# Fitting a minibinder to a RimJ/RimL acetyltransferase

The target was a protein N-acetyltransferase of the RimJ/RimL family from Bacillota, or possibly one domain of it. The binding site spanned helices, strands and loops, mixing greasy side chains with polar and charged ones.

Target sequence: MIYEVFLRKVKEEDMDEVFKLSNEDYVRQYSLNKEKIRWEHHVTWFSKVMQSPNNVFFVVTNKDNEFFGQIRYKIEYSTATVSISLCEKIIGRGLSYNILIKSMENLKKEYRDIKRIYAVIAIENIPSKKLFEKAGFKYLEVNNEIMKYTFSYE

Starting minibinder, 91 residues: MARERIERRGGDLYVYVDVSGLPDAYLVDLLVEASFLVGRSPASGRITQGFSSAEMTVRFRLDSTDAADERALRALVRRVIAIVDRYRREQ

The two are predicted to dock like this:
């Protein structure tokens, strides 16, 4: 049973767990690119994100540092774009909303100039649609196979 | 290097940018950046952005025959291709 979950900044040691989660079938089926991620490409991408001041990369853990998911924000000026992937045990317990909200609060606390968050998901990704809508994101547009949502801070 | 395909259908200009092989993290970032580029285009009200997972392409449709609008779309597409090329080199 998971009693409490925490957000922390990503560390290099998280590379394997992020890779494994990203390659879970349920994550791939809702992704824009459904192909399995190759380790070599993941290493390169992970290293660049870790070095980028425009990326805020959180991981979700318990008190024992067990990995449950990742949330990444790419920042451009006053906007951020969110990407979130969570382990099935977190999703099945209804914790996704609380985790997303906490990440948005942590982002705003660290980057006070952020005014808006965008999310872009595959049109078939109903779970994420419901999650973002519950979190107060507003539908912005659909373009063929994608849905775009936005959230504004007050 | 990203490839593009251009076709005209019924007065609309379609441009397809190949994004095959890019992981989701890069695709989401690309789609958001492309949306900002569309919004800042002089032809923004006449350009529609799309995505096809079957073809792994980002599509832009221009519903105008104005030469200035076509130049604006091509300039936008060149910027998108540059982003795709950069992401491919990062892999």
């Amino acid at each position: 049973m998971i009693y409490e979950v925490f957000l922390r900044k990503v560390k290099e040691e998280d590379m394997d767990e992020v890779f494994k989660l990203s390659n879970e079938d349920y994550v791939r089926q809702y992704s824009l690119n459904k192909e399995k991620i190759r380790w070599e490409h993941h290493v390169t991408w992970f290293s660049k994100v870790m070095q980028s001041p425009n990326n805020v990369f959180f991981v979700v853990t318990n008190k024992d540092n067990e990995f449950f998911g990742q949330i990444r924000y790419k920042i451009e000026y006053s906007t951020a774009t969110v990407s979130i992937s969570l382990c099935e045990k977190i999703i099945g317990r209804g914790l996704s909303y609380n985790i997303l909200i906490k990440s948005m609060e942590n982002l705003k606390k660290e980057y006070r100039d952020i005014k808006r968050i965008y999310a872009v998901i595959a049109i078939e990704n109903i779970p994420s649609k419901k999650l973002f809508e519950k979190a107060g994101f507003k539908y912005l547009e659909v373009n063929n196979e994608i849905m775009k949502y936005t959230f504004s801070y007050e | 290097m990203a490839r593009e395909r251009i076709e005209r259908r019924g007065g609309d200009l379609y441009v397809y940018v190949d994004v095959s092989g890019l992981p989701d993290a890069y695709l989401v970032d690309l789609l958001v950046e492309a949306s900002f580029l569309v919004g800042r285009s002089p032809a923004s009200g006449r350009i529609t952005q799309g995505f096809s997972s079957a073809e792994m392409t980002v599509r832009f449709r221009l519903d105008s025959t104005d030469a200035a609008d076509e130049r604006a779309l091509r300039a936008l597409v060149r910027r998108v291709i540059a982003i795709v090329d950069r992401y491919r080199r990062e892999q």

All structures and binding effects here were model predictions, and experiments might show something different. A script chose the mutations, applying each set to the baseline, the best design up to that point.

## 1. D29L+G39E

In the binder's first helix, Asp29 formed salt bridges with target Arg72 and Lys74, while Gly39 had no steady contact. Predicted affinity increased, making this the baseline. Leu29 packed against target Lys74 and Thr81, Glu39 found no lasting partner, and some contacts elsewhere disappeared. Nonpolar packing may have outweighed the salt bridges, or replacing glycine may have steadied the helix.

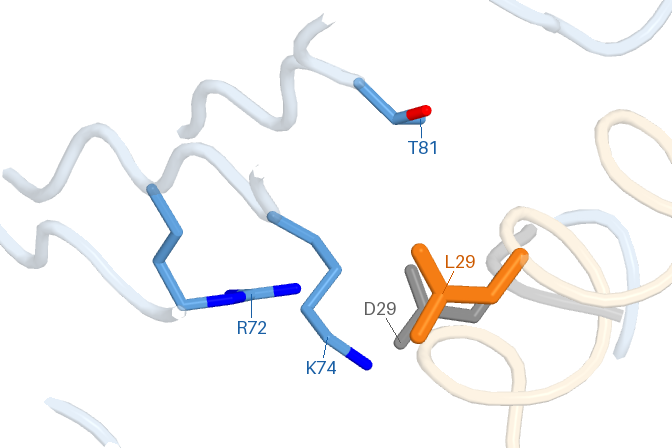
D29L beside target Arg72, Lys74 and Thr81, with the old side chain gray, the new one orange and target residues blue. Here and below, any dashes link polar atoms that lie close in one sampled model; the text follows the consensus of the predictions, so the two can differ.

## 2. E90R

Glu90, in the binder's second helix, rested against target Lys48. The charge reversal sharply decreased predicted affinity. No reliable pose emerged, possibly because arginine repelled the lysine.

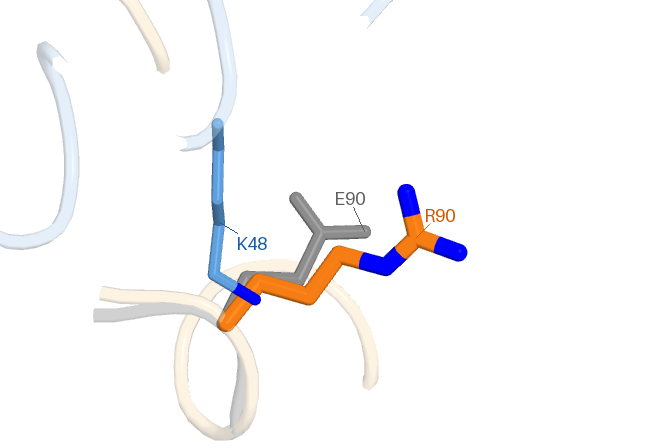
E90R overlaid on the baseline pose, near target Lys48.

## 3. L22P+L29I

Binder loop residue Leu22 made a backbone hydrogen bond to target Asn33, and Leu29 touched target Lys74 and Thr81. Predicted affinity decreased steeply, and the binder's placement became uncertain. Proline restricts the backbone and isoleucine suits helices less well than leucine, so either could have been responsible.

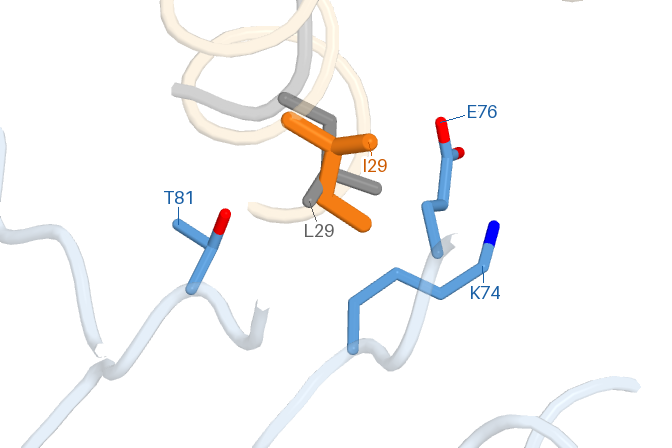
L29I with target Lys74, Glu76 and Thr81.

## 4. A25M+S53Y

Binder Ala25 lay against target Trp45, while Ser53, in a binder loop, hydrogen-bonded to target Glu145 through backbone and side chain. A large decrease in predicted affinity followed. Met25 still touched Trp45, and Tyr53 met target Leu32 and Glu145, bonding to the latter's backbone. Losing serine's compact bonding arrangement may have hurt, as may the extra bulk at either position.

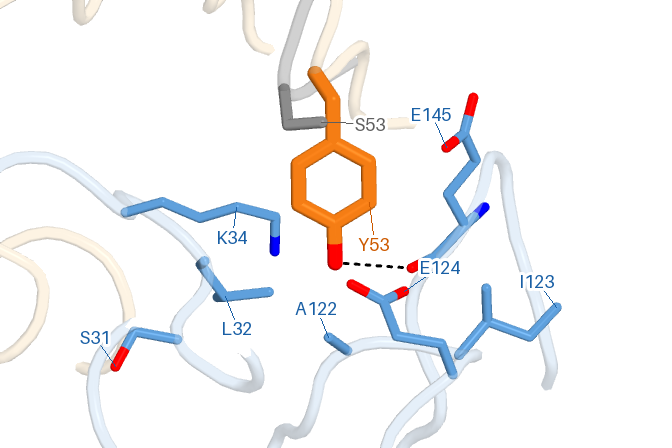
S53Y among target residues including Leu32, Glu124 and Glu145.

## 5. F51G

Phe51, on the binder's third strand, contacted target Leu32 and Ile146. With glycine there, predicted affinity decreased greatly. The complex had no dependable pose, probably because removing the ring sacrificed hydrophobic packing and loosened the strand.

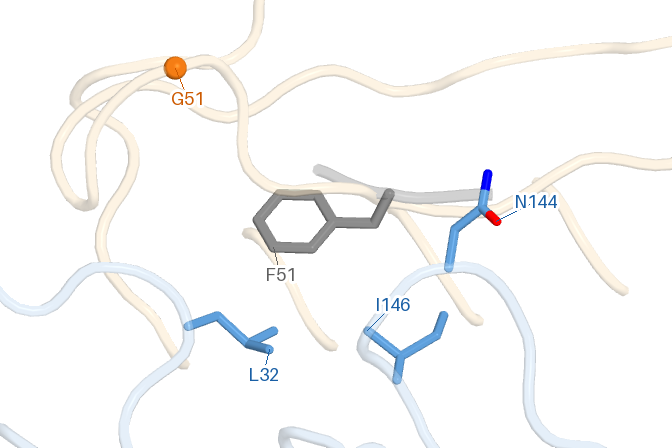
F51G overlaid on the baseline pose, with target Leu32, Asn144 and Ile146.

## 6. L22E+P23E

The backbone of binder Leu22 bonded to target Asn33, which neighboring Pro23 only grazed. This pair strongly decreased predicted affinity and left the binding geometry unresolved. Placing two negative charges beside the binder's own Asp24 may have disturbed the loop.

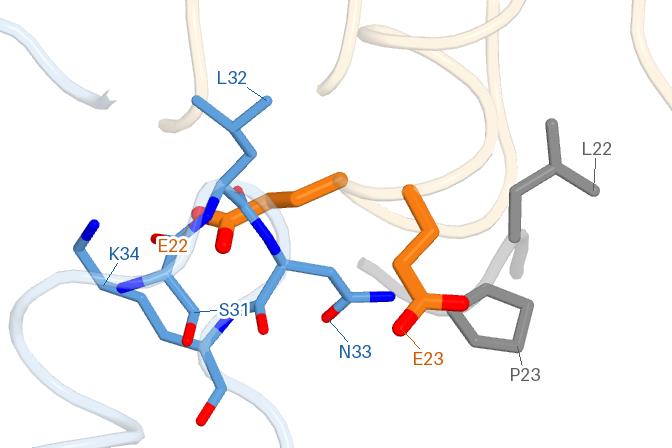
L22E+P23E overlaid on the baseline pose, near target Ser31 through Lys34.

## 7. V32F+F36S

Val32 and Phe36, a turn apart on the binder's first helix, both leaned on target Tyr118. Predicted affinity decreased substantially. Phe32 reached target Tyr118 and Val120, but Ser36 had no steady partner. Binder Val28 gained contact with Val120, while packing on target Trp45 and Thr81 was lost, suggesting that the redistributed bulk shifted the helix.

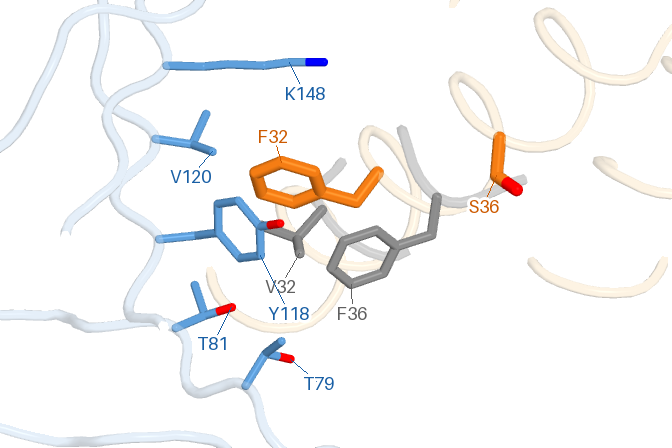
V32F+F36S facing target Thr79, Thr81, Tyr118 and Val120.

## 8. L31M+V32P

Binder Leu31 touched target Val120 and Ile146, and binder Val32 touched Tyr118. The result was a steep decrease in predicted affinity, with no trustworthy pose. Proline likely disrupted the helix's backbone hydrogen bonds, though methionine's effect could not be separated out.

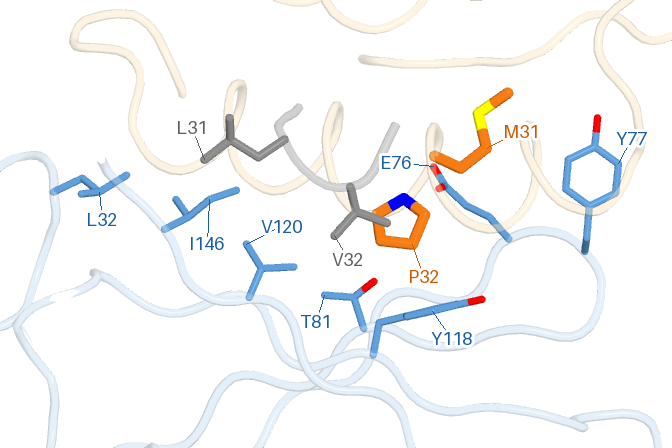
L31M+V32P near target Tyr118, Val120 and Ile146.

## 9. F51Q

The ring of binder Phe51 sat against target Leu32 and Ile146. Predicted affinity decreased sharply with glutamine, and the binder could not be placed reliably. A flexible polar amide was probably a poor substitute for a ring against these greasy residues.

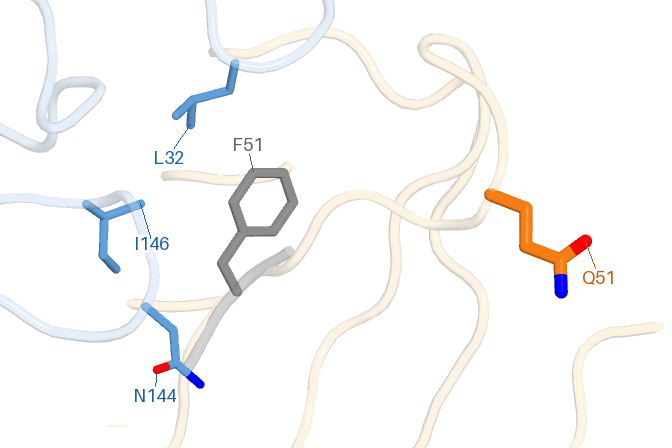
F51Q overlaid on the baseline pose, with target Leu32, Asn144 and Ile146.

## 10. D24Q

Asp24, at the start of the binder's first helix, nestled against target Ser31 and Leu32 and hydrogen-bonded to the backbone of Leu32 and Asn33. This mutation alone greatly decreased predicted affinity. No clear pose remained, suggesting that the target loop needed aspartate's short reach or its charge.

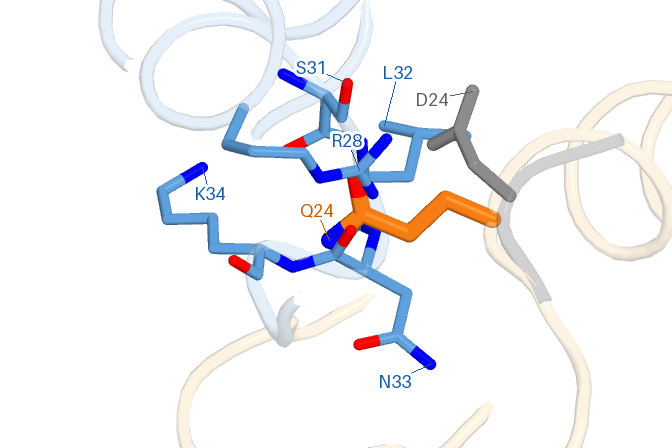
D24Q overlaid on the baseline pose, beside target Ser31, Leu32 and Asn33.

## 11. L31I+F51Y

Binder Leu31 contacted target Val120 and Ile146, while binder Phe51 contacted Leu32 and Ile146. Predicted affinity increased, and both mutations entered the baseline. Those contacts persisted, and Tyr51 added a hydrogen bond to the backbone of target Leu32. Keeping the ring while adding a hydroxyl plausibly helped, although Ile31 may have contributed too.

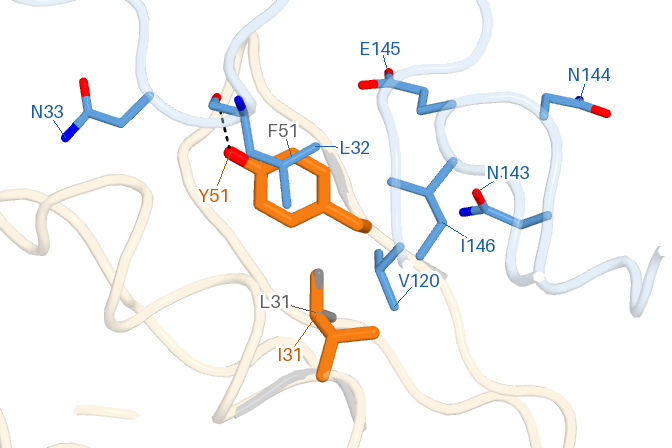
L31I+F51Y with target Leu32, Val120 and Ile146.

## 12. L22I+V32T

Binder Leu22 bonded through its backbone to target Asn33, and Val32 met target Tyr118. Predicted affinity decreased by a wide margin. Both replacements kept those contacts, but binder Ile31 lost target Ile146, while binder Asp24 gained packing on Asn33. Threonine's polarity may have been costly, but these small shifts did not explain so large a decrease.

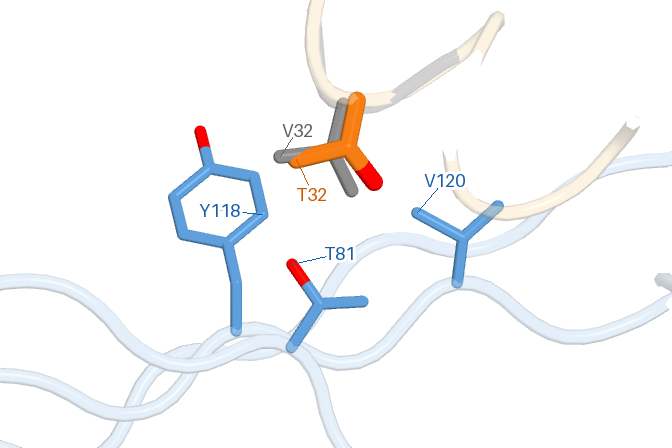
V32T beside target Thr81, Tyr118 and Val120.

## 13. V32K

Binder Val32 presented a small nonpolar surface to target Tyr118. Lysine brought a large decrease in predicted affinity and an uncertain pose. A long, charged side chain probably fitted poorly against this part of the target's sheet.

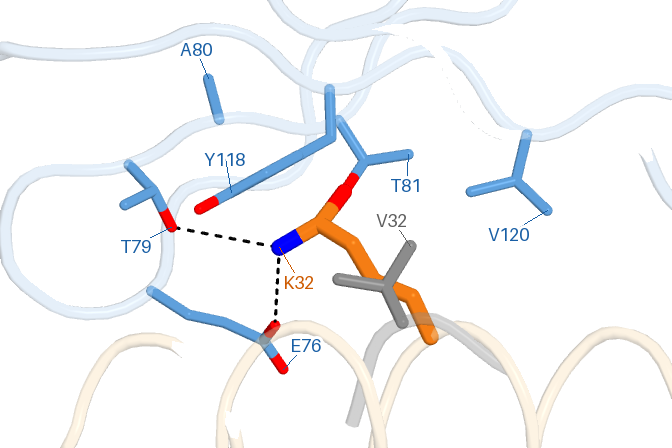
V32K among target Glu76, Thr81, Tyr118 and Val120.

## 14. V28I+S35D

On the binder's first helix, Val28 brushed target Leu32, Thr81 and Val120, and Ser35 hydrogen-bonded to target Lys148. Predicted affinity decreased. Ile28 still made only light contact, while Asp35 formed a salt bridge with Lys148 but sat near target Glu141. Repulsion between the two acids may have outweighed the new bridge.

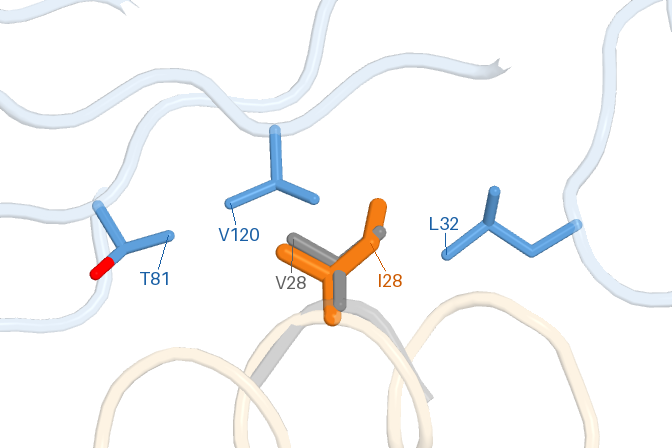
V28I near target Leu32, Thr81 and Val120.

## 15. P23M

Pro23, in the loop before the binder's first helix, only skimmed target Asn33. With methionine, predicted affinity increased, and this design became the baseline. Met23 packed against target His41 and Trp45, and binder Val28 settled onto target Leu32. The longer, flexible side chain likely helped by covering aromatic surface that proline had not reached.

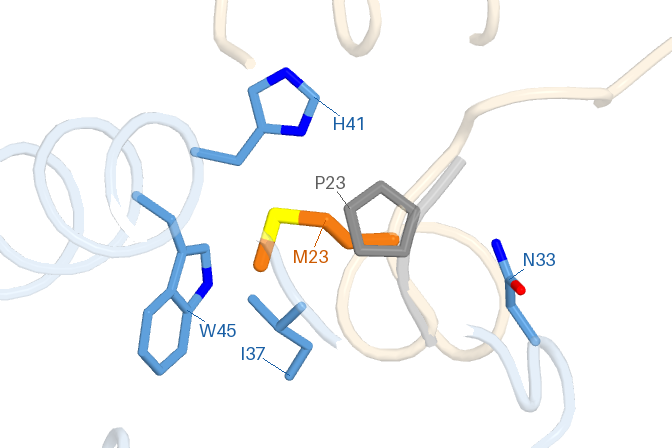
P23M with target Asn33, Ile37, His41 and Trp45.

## What the target wants from a binder

Design 15 was the best overall, carrying P23M+D29L+L31I+G39E+F51Y, with a large increase in predicted affinity over the start and a confidently modelled interface.

Final sequence: MARERIERRGGDLYVYVDVSGLMDAYLVLLIVEASFLVERSPASGRITQGYSSAEMTVRFRLDSTDAADERALRALVRRVIAIVDRYRREQ

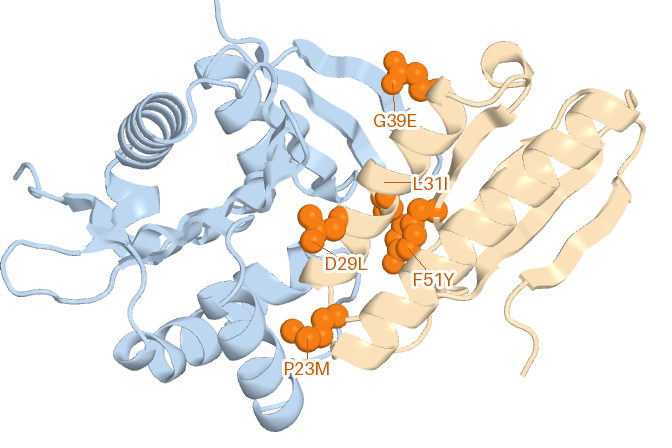
The final complex, with the target pale blue, the binder pale orange and side chains changed from the start shown as orange spheres.

The predictions favored an anchor on the target's Ser31–Asn33 loop: aspartate at binder position 24, and an aromatic ring at 51 spanning target Leu32 and Ile146. They also favored methionine at 23, joining binder Ala25 and Tyr26 on target Trp45.

Along the binder's first helix, nonpolar Leu29, Ile31, Val32 and Phe36 covered the target's strands, though only position 32 was tested alone. Small polar Ser35 and Ser53 supplied hydrogen bonds to target Lys148 and Glu145, and glutamate at binder position 90 was preferred to arginine beside target Lys48.

The predictions disfavored removing the ring at binder position 51, or placing glutamine at 24 or lysine at 32. Paired mutations argued more tentatively against replacing Leu22, making other swaps at 32, enlarging Ser53, or putting an acid at 35 near target Glu141.